The starting design was a 122-residue nanobody modelled against a TACK group protein containing a Phage-Barnase-EndoU-ColicinE5/D-RelE like nuclease 3 domain.

Target sequence, possibly a single domain: MKDLAIYNILTINGACRETDRGAMKVRFSKRVLNHIVKRHPEVEAHVHKIAETVEYPEVIIRGTRGELKALKFYPALPIGPKYLVVVYREIHEEKVIITAYFTSNLAKIRGEIIWIK

Starting nanobody: EVQLVESGGRLVRTGGSLRLSCAASGRTLDNYLMGWFRQAPGKEREVVAAIIGLGNQTWHADFVKGRFTISRDNAKNTVYLQMNSLKPEDTAVYYCAARDLRNFRNNRTVYWGQGTQVTVSS

Predicted starting complex, target first:
Amino acid sequence: MKDLAIYNILTINGACRETDRGAMKVRFSKRVLNHIVKRHPEVEAHVHKIAETVEYPEVIIRGTRGELKALKFYPALPIGPKYLVVVYREIHEEKVIITAYFTSNLAKIRGEIIWIK
Amino acid sequence: EVQLVESGGRLVRTGGSLRLSCAASGRTLDNYLMGWFRQAPGKEREVVAAIIGLGNQTWHADFVKGRFTISRDNAKNTVYLQMNSLKPEDTAVYYCAARDLRNFRNNRTVYWGQGTQVTVSS
């Protein structure tokens, strides 16, 4: 049987922490990062996963205010298996990070599915 | 593991309504992507609608938007497909399917039900 997933592979802008010439830019300032870590301290050791999740998501959900939520499951975190949820907006040709947090429960995420890997 | 049982398929007239049910057993579906697929004779199976676990996150194919609605009842561990304004081209075997989102990379197992026949007469 074929997978249930809806295959529309979007070209997703990713972080370019190195000279990755194919990656699209994911931007977040130190101020945004400090805000994320202040509200969600568990993210501090996992900041690199923010860009990874936006670049290679498993599900994308459009929120009620038009924000996008990229989801990726991380089975082997010190805090146990969790989804990373990265909330962002597309402004011009960039993905601008608003916040990020881990969750074990998808029921709290609101919005419409717009992409599944 | 996860067992899925569809029910509710039957013969209805064009313009009629029908509700399909997919009861799950073995595990709760909190972290599953649930979906309805259909397959008409001689055609490939196609996705009709999808819903994530306990959330309100749904998706419907364009060819059923406004006519079909996927939903779930968490207490009954059951997923529904409400089908309105049925057309003869909706005639197919309808399958419920489940995929565990926690094992997306390593286990792409899709659990399928046995299917339920929907026939829409002119």

All structures and effects on binding were predicted by computer, not measured. Numbering is sequential along each chain, not by an antibody scheme, and residues are the binder's unless marked as the target's.

In CDR1, N31 hydrogen-bonded to target Y83 and L33 lay against target I116. CDR2 covered target I61, A107 and I113. In CDR3, L101 and R102 met target Y83 and F73 respectively, F104 rested on target E58, I116 and K117, and R99, R108 and V110 gathered around target D3.

## Design 1: positions 102 and 108

With R to G at position 102 and R to P at position 108 installed, the nanobody was predicted to be an inferior binder. It could not be placed reliably on the target. R102 had touched target F73 and R108 had formed a salt bridge with target D3, so either loss could have mattered.

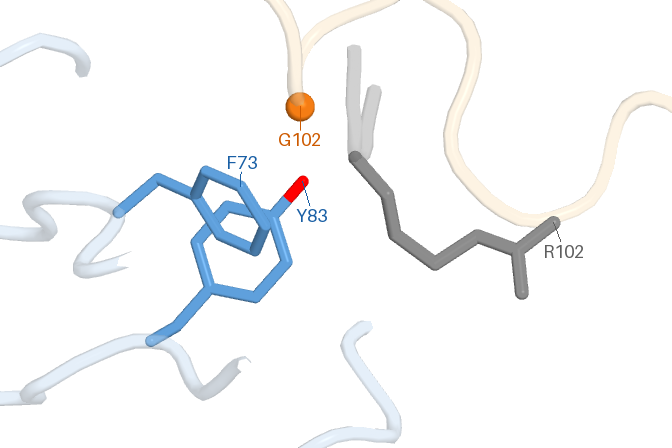
R to G at position 102 near target F73 and Y83, with the old side chain gray, the new orange and target residues blue. The close-ups each come from a single predicted structure, whose polar contacts are dashed; the text counts only contacts that most of the models share.

## Design 2: positions 57 and 58

Modelling suggested that, upon Q to A at position 57 and T to V at position 58, the binder gained a great deal of affinity. This became the incumbent, the best design so far.

A57 kept contact with target I61 but gave up glutamine's hydrogen bonds. V58 now formed backbone hydrogen bonds with target G111 and I113, as did N56 with target G111. A small residue beside a strand-favoring valine may have let CDR2 pair with the target's strand.

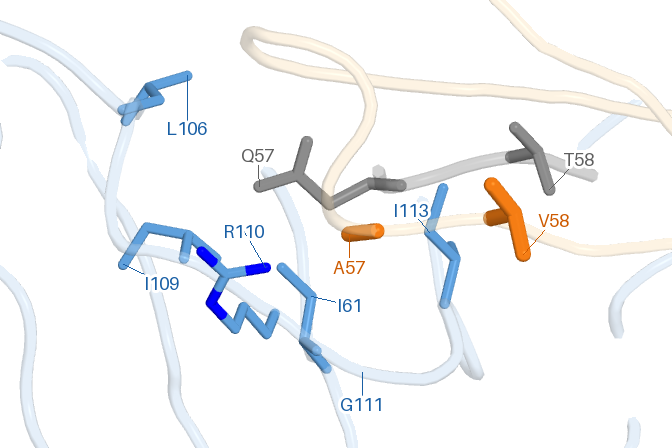
Q to A at position 57 and T to V at position 58, with target I61, I109, G111 and I113.

## Design 3: positions 101 and 109

The variant with L to M at position 101 and T to V at position 109 was predicted to engage the target about as strongly as the incumbent, which stayed. M101 settled against target Y83 and L106, which leucine had only grazed. V109 made no lasting contact, and R99 lost a salt bridge to target E58, perhaps offsetting the added packing.

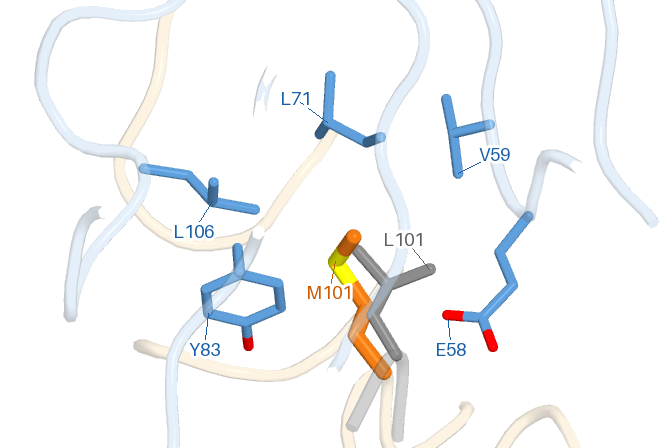
L to M at position 101, with target V59, Y83 and L106.

## Design 4: positions 56 and 102

In simulations of the complex, the variant with N to G at position 56 and R to A at position 102 bound far less favorably than the incumbent. G56 lost asparagine's hydrogen bonds to target A107 and G111. A102 still reached target F73, but the binder shifted and N31 let go of target Y83. Shrinking both side chains may have unsettled two loops at once.

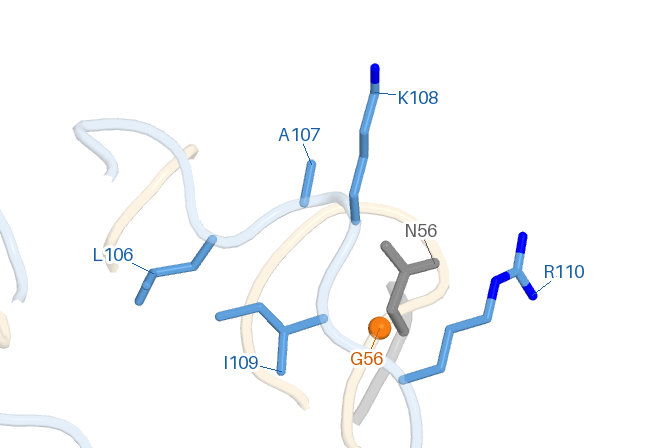
N to G at position 56, with target A107, I109 and R110.

## Design 5: positions 54, 59 and 108

Together, L to S at position 54, W to Y at position 59 and R to N at position 108 were predicted to benefit binding. All three were carried forward.

S54 still touched target A107, while Y59 only brushed target I113. N108 lost arginine's salt bridge to target E58, but also its closeness to positively charged target K117. The binder shifted, and A57 gained a backbone hydrogen bond with target I109. Less repulsion or better CDR2 seating could explain the gain.

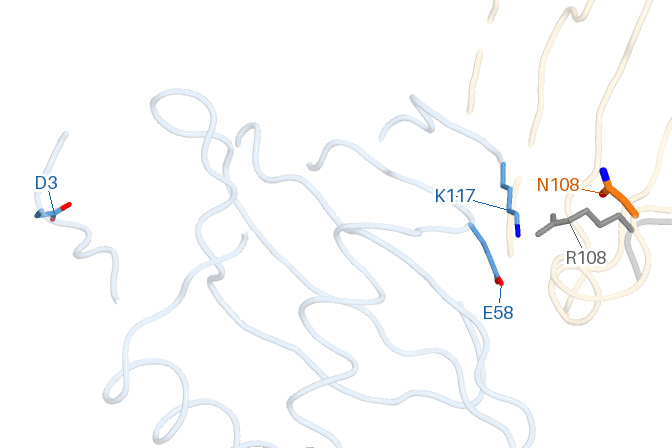
R to N at position 108, with target D3, E58 and K117.

## Design 6: positions 33, 99 and 102

The binder was altered by L to Y at position 33, R to K at position 99 and R to Y at position 102. Its predicted grip loosened sharply, and no dependable complex emerged. The old residues had contacted target I116, K117 and F73 respectively, so the cause could lie at any of these sites.

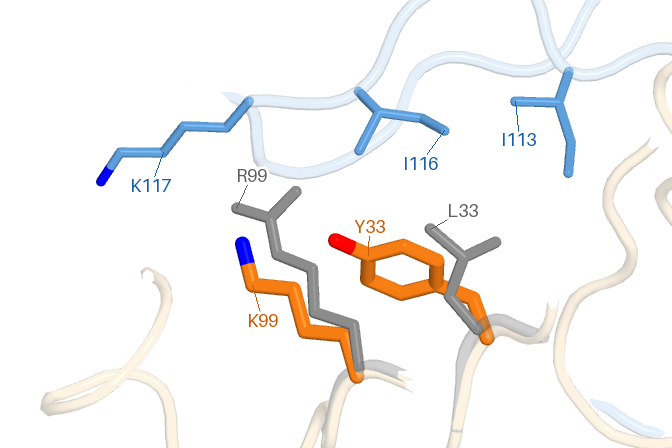
L to Y at position 33 and R to K at position 99, laid onto the earlier pose near target I113, I116 and K117.

## Design 7: positions 33, 101 and 102

With L to F at position 33, L to M at position 101 and R to F at position 102, the nanobody was expected to be a much poorer binder. F33 stayed on target I116, and both M101 and F102 touched more of the target. However, the binder moved, breaking hydrogen bonds from N31 to target Y83 and A57 to target I109. Extra hydrophobic contact apparently could not compensate.

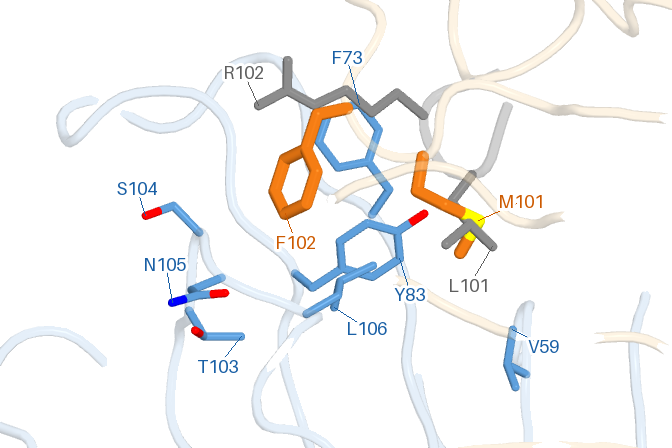
R to F at position 102 and L to M at position 101, with target F73, Y83 and L106.

## Design 8: positions 56 and 102

Upon N to S at position 56 and R to A at position 102, modelling suggested a large loss of affinity. Serine reproduced asparagine's contacts, which casts suspicion on A102 without proving the case. The N31 bond to target Y83 and the A57 bond to target I109 disappeared again.

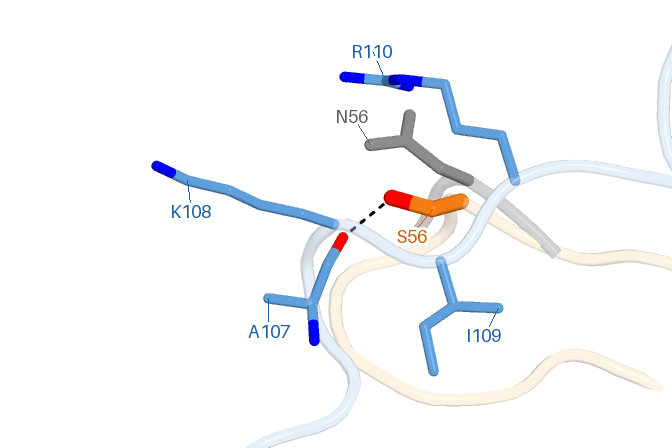
N to S at position 56, with target A107, I109 and R110.

## Design 9: positions 33 and 102

The variant with L to V at position 33 and R to L at position 102 was predicted to engage the target far more weakly than the incumbent. L33 had rested on target I116 and R102 on target F73. Both replacements could in principle suit such hydrophobic partners, but the binder's placement was too uncertain to explain the loss.

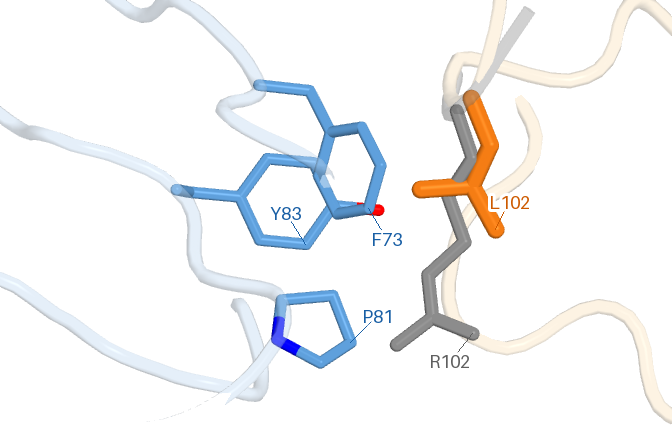
R to L at position 102, laid onto the earlier pose near target F73, P81 and Y83.

## Design 10: positions 58 and 102

In the modelled complex, the variant with V to T at position 58 and R to A at position 102 bound much less favorably. T58 preserved the backbone pairing, making A102 the likelier cause. The binder shifted, separating N31 from target Y83 and F104 from target I116 and K117.

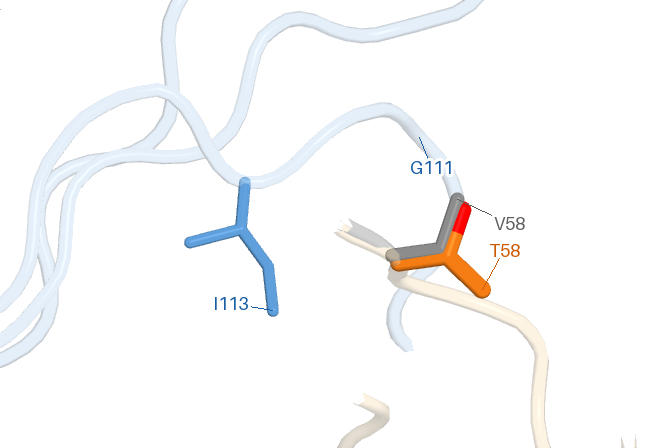
V to T at position 58 near target G111 and I113, with the old binder laid onto the new pose.

## Design 11: positions 104 and 110

Combining F to M at position 104 with V to P at position 110 was computed to be beneficial for binding. This became the incumbent.

M104 kept contact with target E58, traded target I116 for V59, and hydrogen-bonded through its backbone to target K117. R105 reached target P75, and N107 bonded to target K117. Neither residue at position 110 made steady contact, so any help from proline probably came through loop shape.

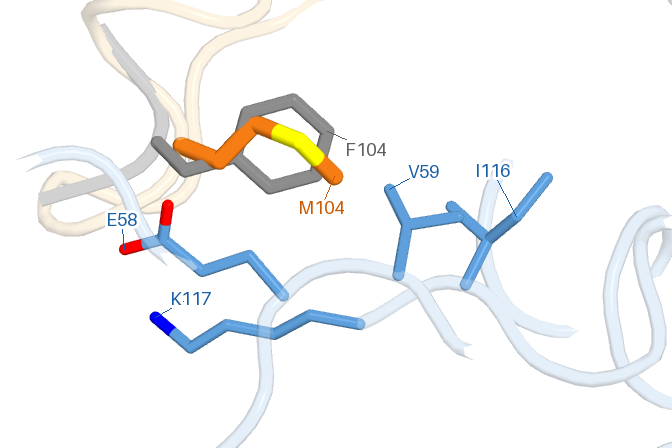
F to M at position 104 near target E58, V59, I116 and K117, with the old binder laid onto the new pose.

## Design 12: positions 54 and 57

The binder received S to M at position 54 and A to Q at position 57, and its predicted grip loosened. M54 leaned on target A107, and Q57 recovered its hydrogen bonds to the backbone of target L106 and I109. But the binder shifted and V58 lost its bond to target G111, suggesting that glutamine interferes with strand pairing.

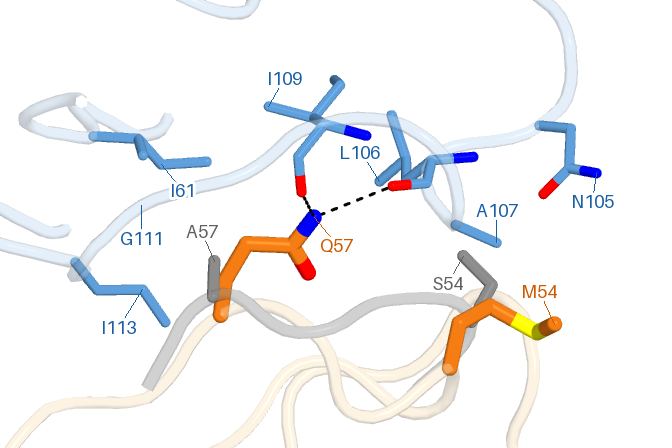
A to Q at position 57 and S to M at position 54, with target I61, L106, A107 and I109.

## Design 13: positions 54 and 101

With S to L at position 54 and L to M at position 101 installed, the nanobody was predicted to be a roughly equivalent binder, and the incumbent stayed. L54 sat more fully against target A107, and M101 touched target L106 as well as Y83. Both positions seemed tolerant, with little reward for added packing.

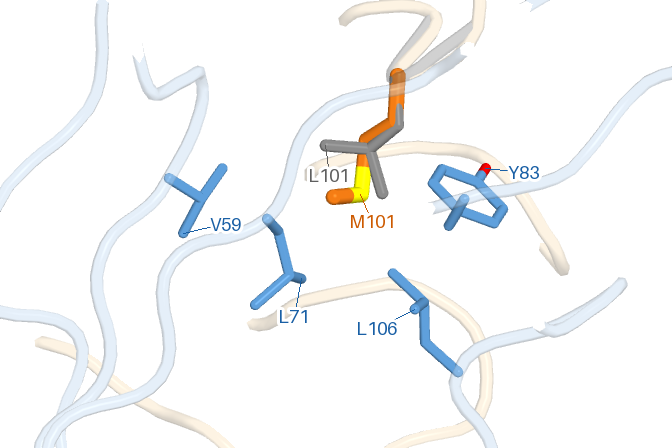
L to M at position 101, with target V59, L71, Y83 and L106.

## Design 14: positions 102 and 109

Modelling suggested that, after R to M at position 102 and T to L at position 109, affinity fell steeply. M102 touched target F73 and Y83 as arginine had, yet the binder shifted and N31 lost its hydrogen bond. Packing alone may not replace arginine, although L109 also gave up contact with target Y7.

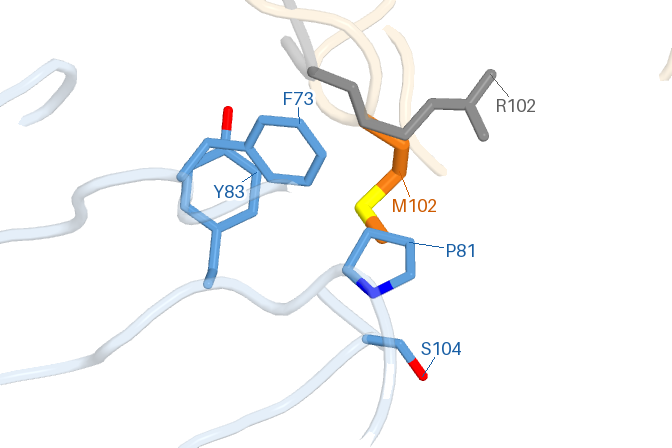
R to M at position 102, with target F73, P81 and Y83.

## Design 15: positions 54, 99 and 105

The variant with S to M at position 54, R to E at position 99 and R to M at position 105 was expected to engage the target much less strongly. No trustworthy arrangement was found. R99 had touched target Y7 and bonded to the backbone of target K117, while R105 had met target P75. Glutamate's side chain cannot donate that hydrogen bond, which is one plausible cause.

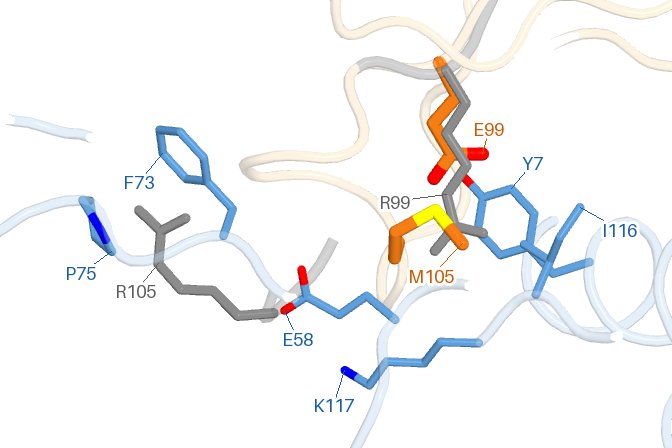
R to M at position 105 and R to E at position 99, laid onto the earlier pose near target Y7, P75 and K117.

## Design 16: positions 58, 99 and 101

In simulations, the variant with V to N at position 58, R to F at position 99 and L to M at position 101 bound far less favorably. N58 kept the backbone pairing, and M101, tolerated in designs 3 and 13, added packing. That points toward F99, which lay on target I6 and lacked arginine's bond to target K117.

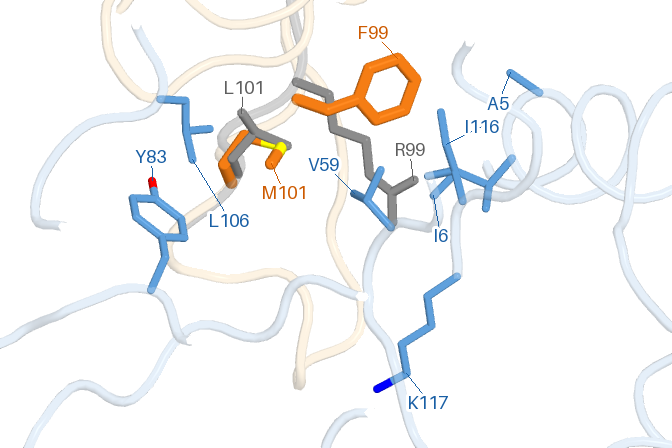
L to M at position 101 and R to F at position 99, with target I6, Y83, L106 and K117.

## Design 17: positions 33, 56 and 102

Together, L to T at position 33, N to P at position 56 and R to Y at position 102 were predicted to be highly detrimental. The binder found no convincing position. Proline lacks a backbone NH and might disrupt the pairing N56 had with target I109, but contacts with target I116, F73 and Y83 were also at stake.

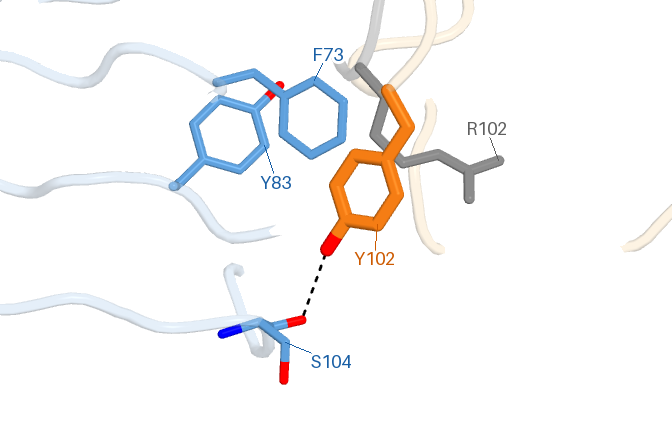
R to Y at position 102, with target F73, Y83 and S104.

## Design 18: positions 57 and 109

The binder was altered by A to S at position 57 and T to G at position 109, and its modelled hold weakened. S57 exchanged packing against target I61 and I109 for a hydrogen bond to the latter's backbone. G109 lost target Y7, and the binder shifted. The new bond apparently did not repay the lost packing.

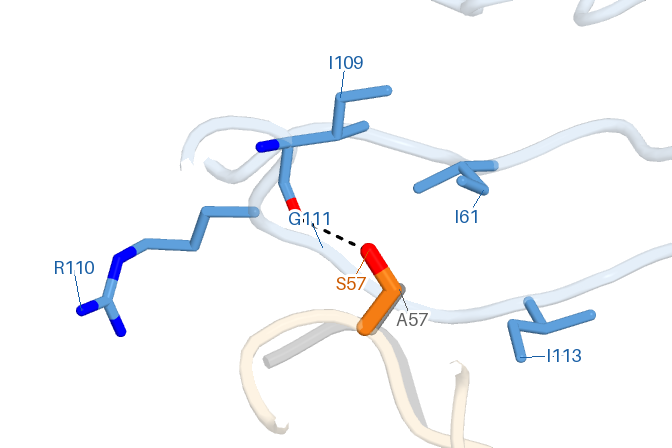
A to S at position 57, with target I61, I109 and I113.

## What this target wants

Design 11 was the best overall, predicted to bind far better than the start. It carried the mutations of designs 2, 5 and 11: S54, A57, V58, Y59, M104, N108 and P110.

Final sequence: EVQLVESGGRLVRTGGSLRLSCAASGRTLDNYLMGWFRQAPGKEREVVAAIIGSGNAVYHADFVKGRFTISRDNAKNTVYLQMNSLKPEDTAVYYCAARDLRNMRNNNTPYWGQGTQVTVSS

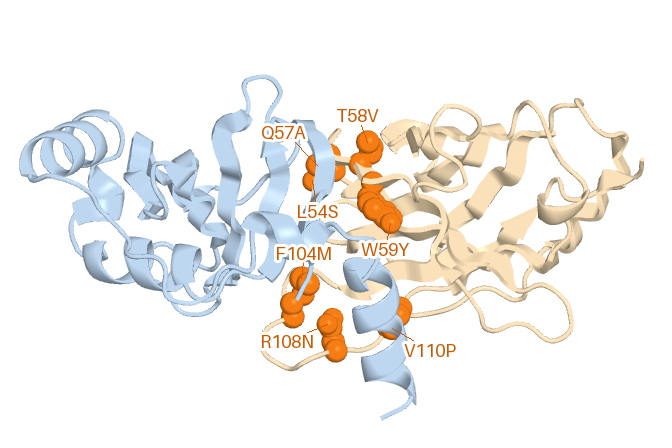
The final complex, with the target pale blue, the binder pale orange and side chains that differ from the start as orange spheres.

The predictions favor a CDR2 whose backbone, at N56 and V58, pairs with target I109, G111 and I113. Between them, position 57 appears to need a small nonpolar side chain facing target I61, as designs with glutamine or serine there fared worse.

In CDR3, they favor R102 against target F73 and Y83, R99 reaching the backbone of target K117, leucine or methionine at 101, and flexible M104 together with P110. An uncharged residue at 108 may avoid repelling target K117. In CDR1, they favor keeping the N31 hydrogen bond to target Y83 and hydrophobic L33 on target I116, though L33 only ever changed alongside R102.

Above all, the predictions discourage replacing R99 or R102. Neither was mutated alone, but every design lacking one lost predicted affinity. They also give little reason to add hydrophobic contact for its own sake, especially where it costs the hydrogen bonds that seem to seat the loops.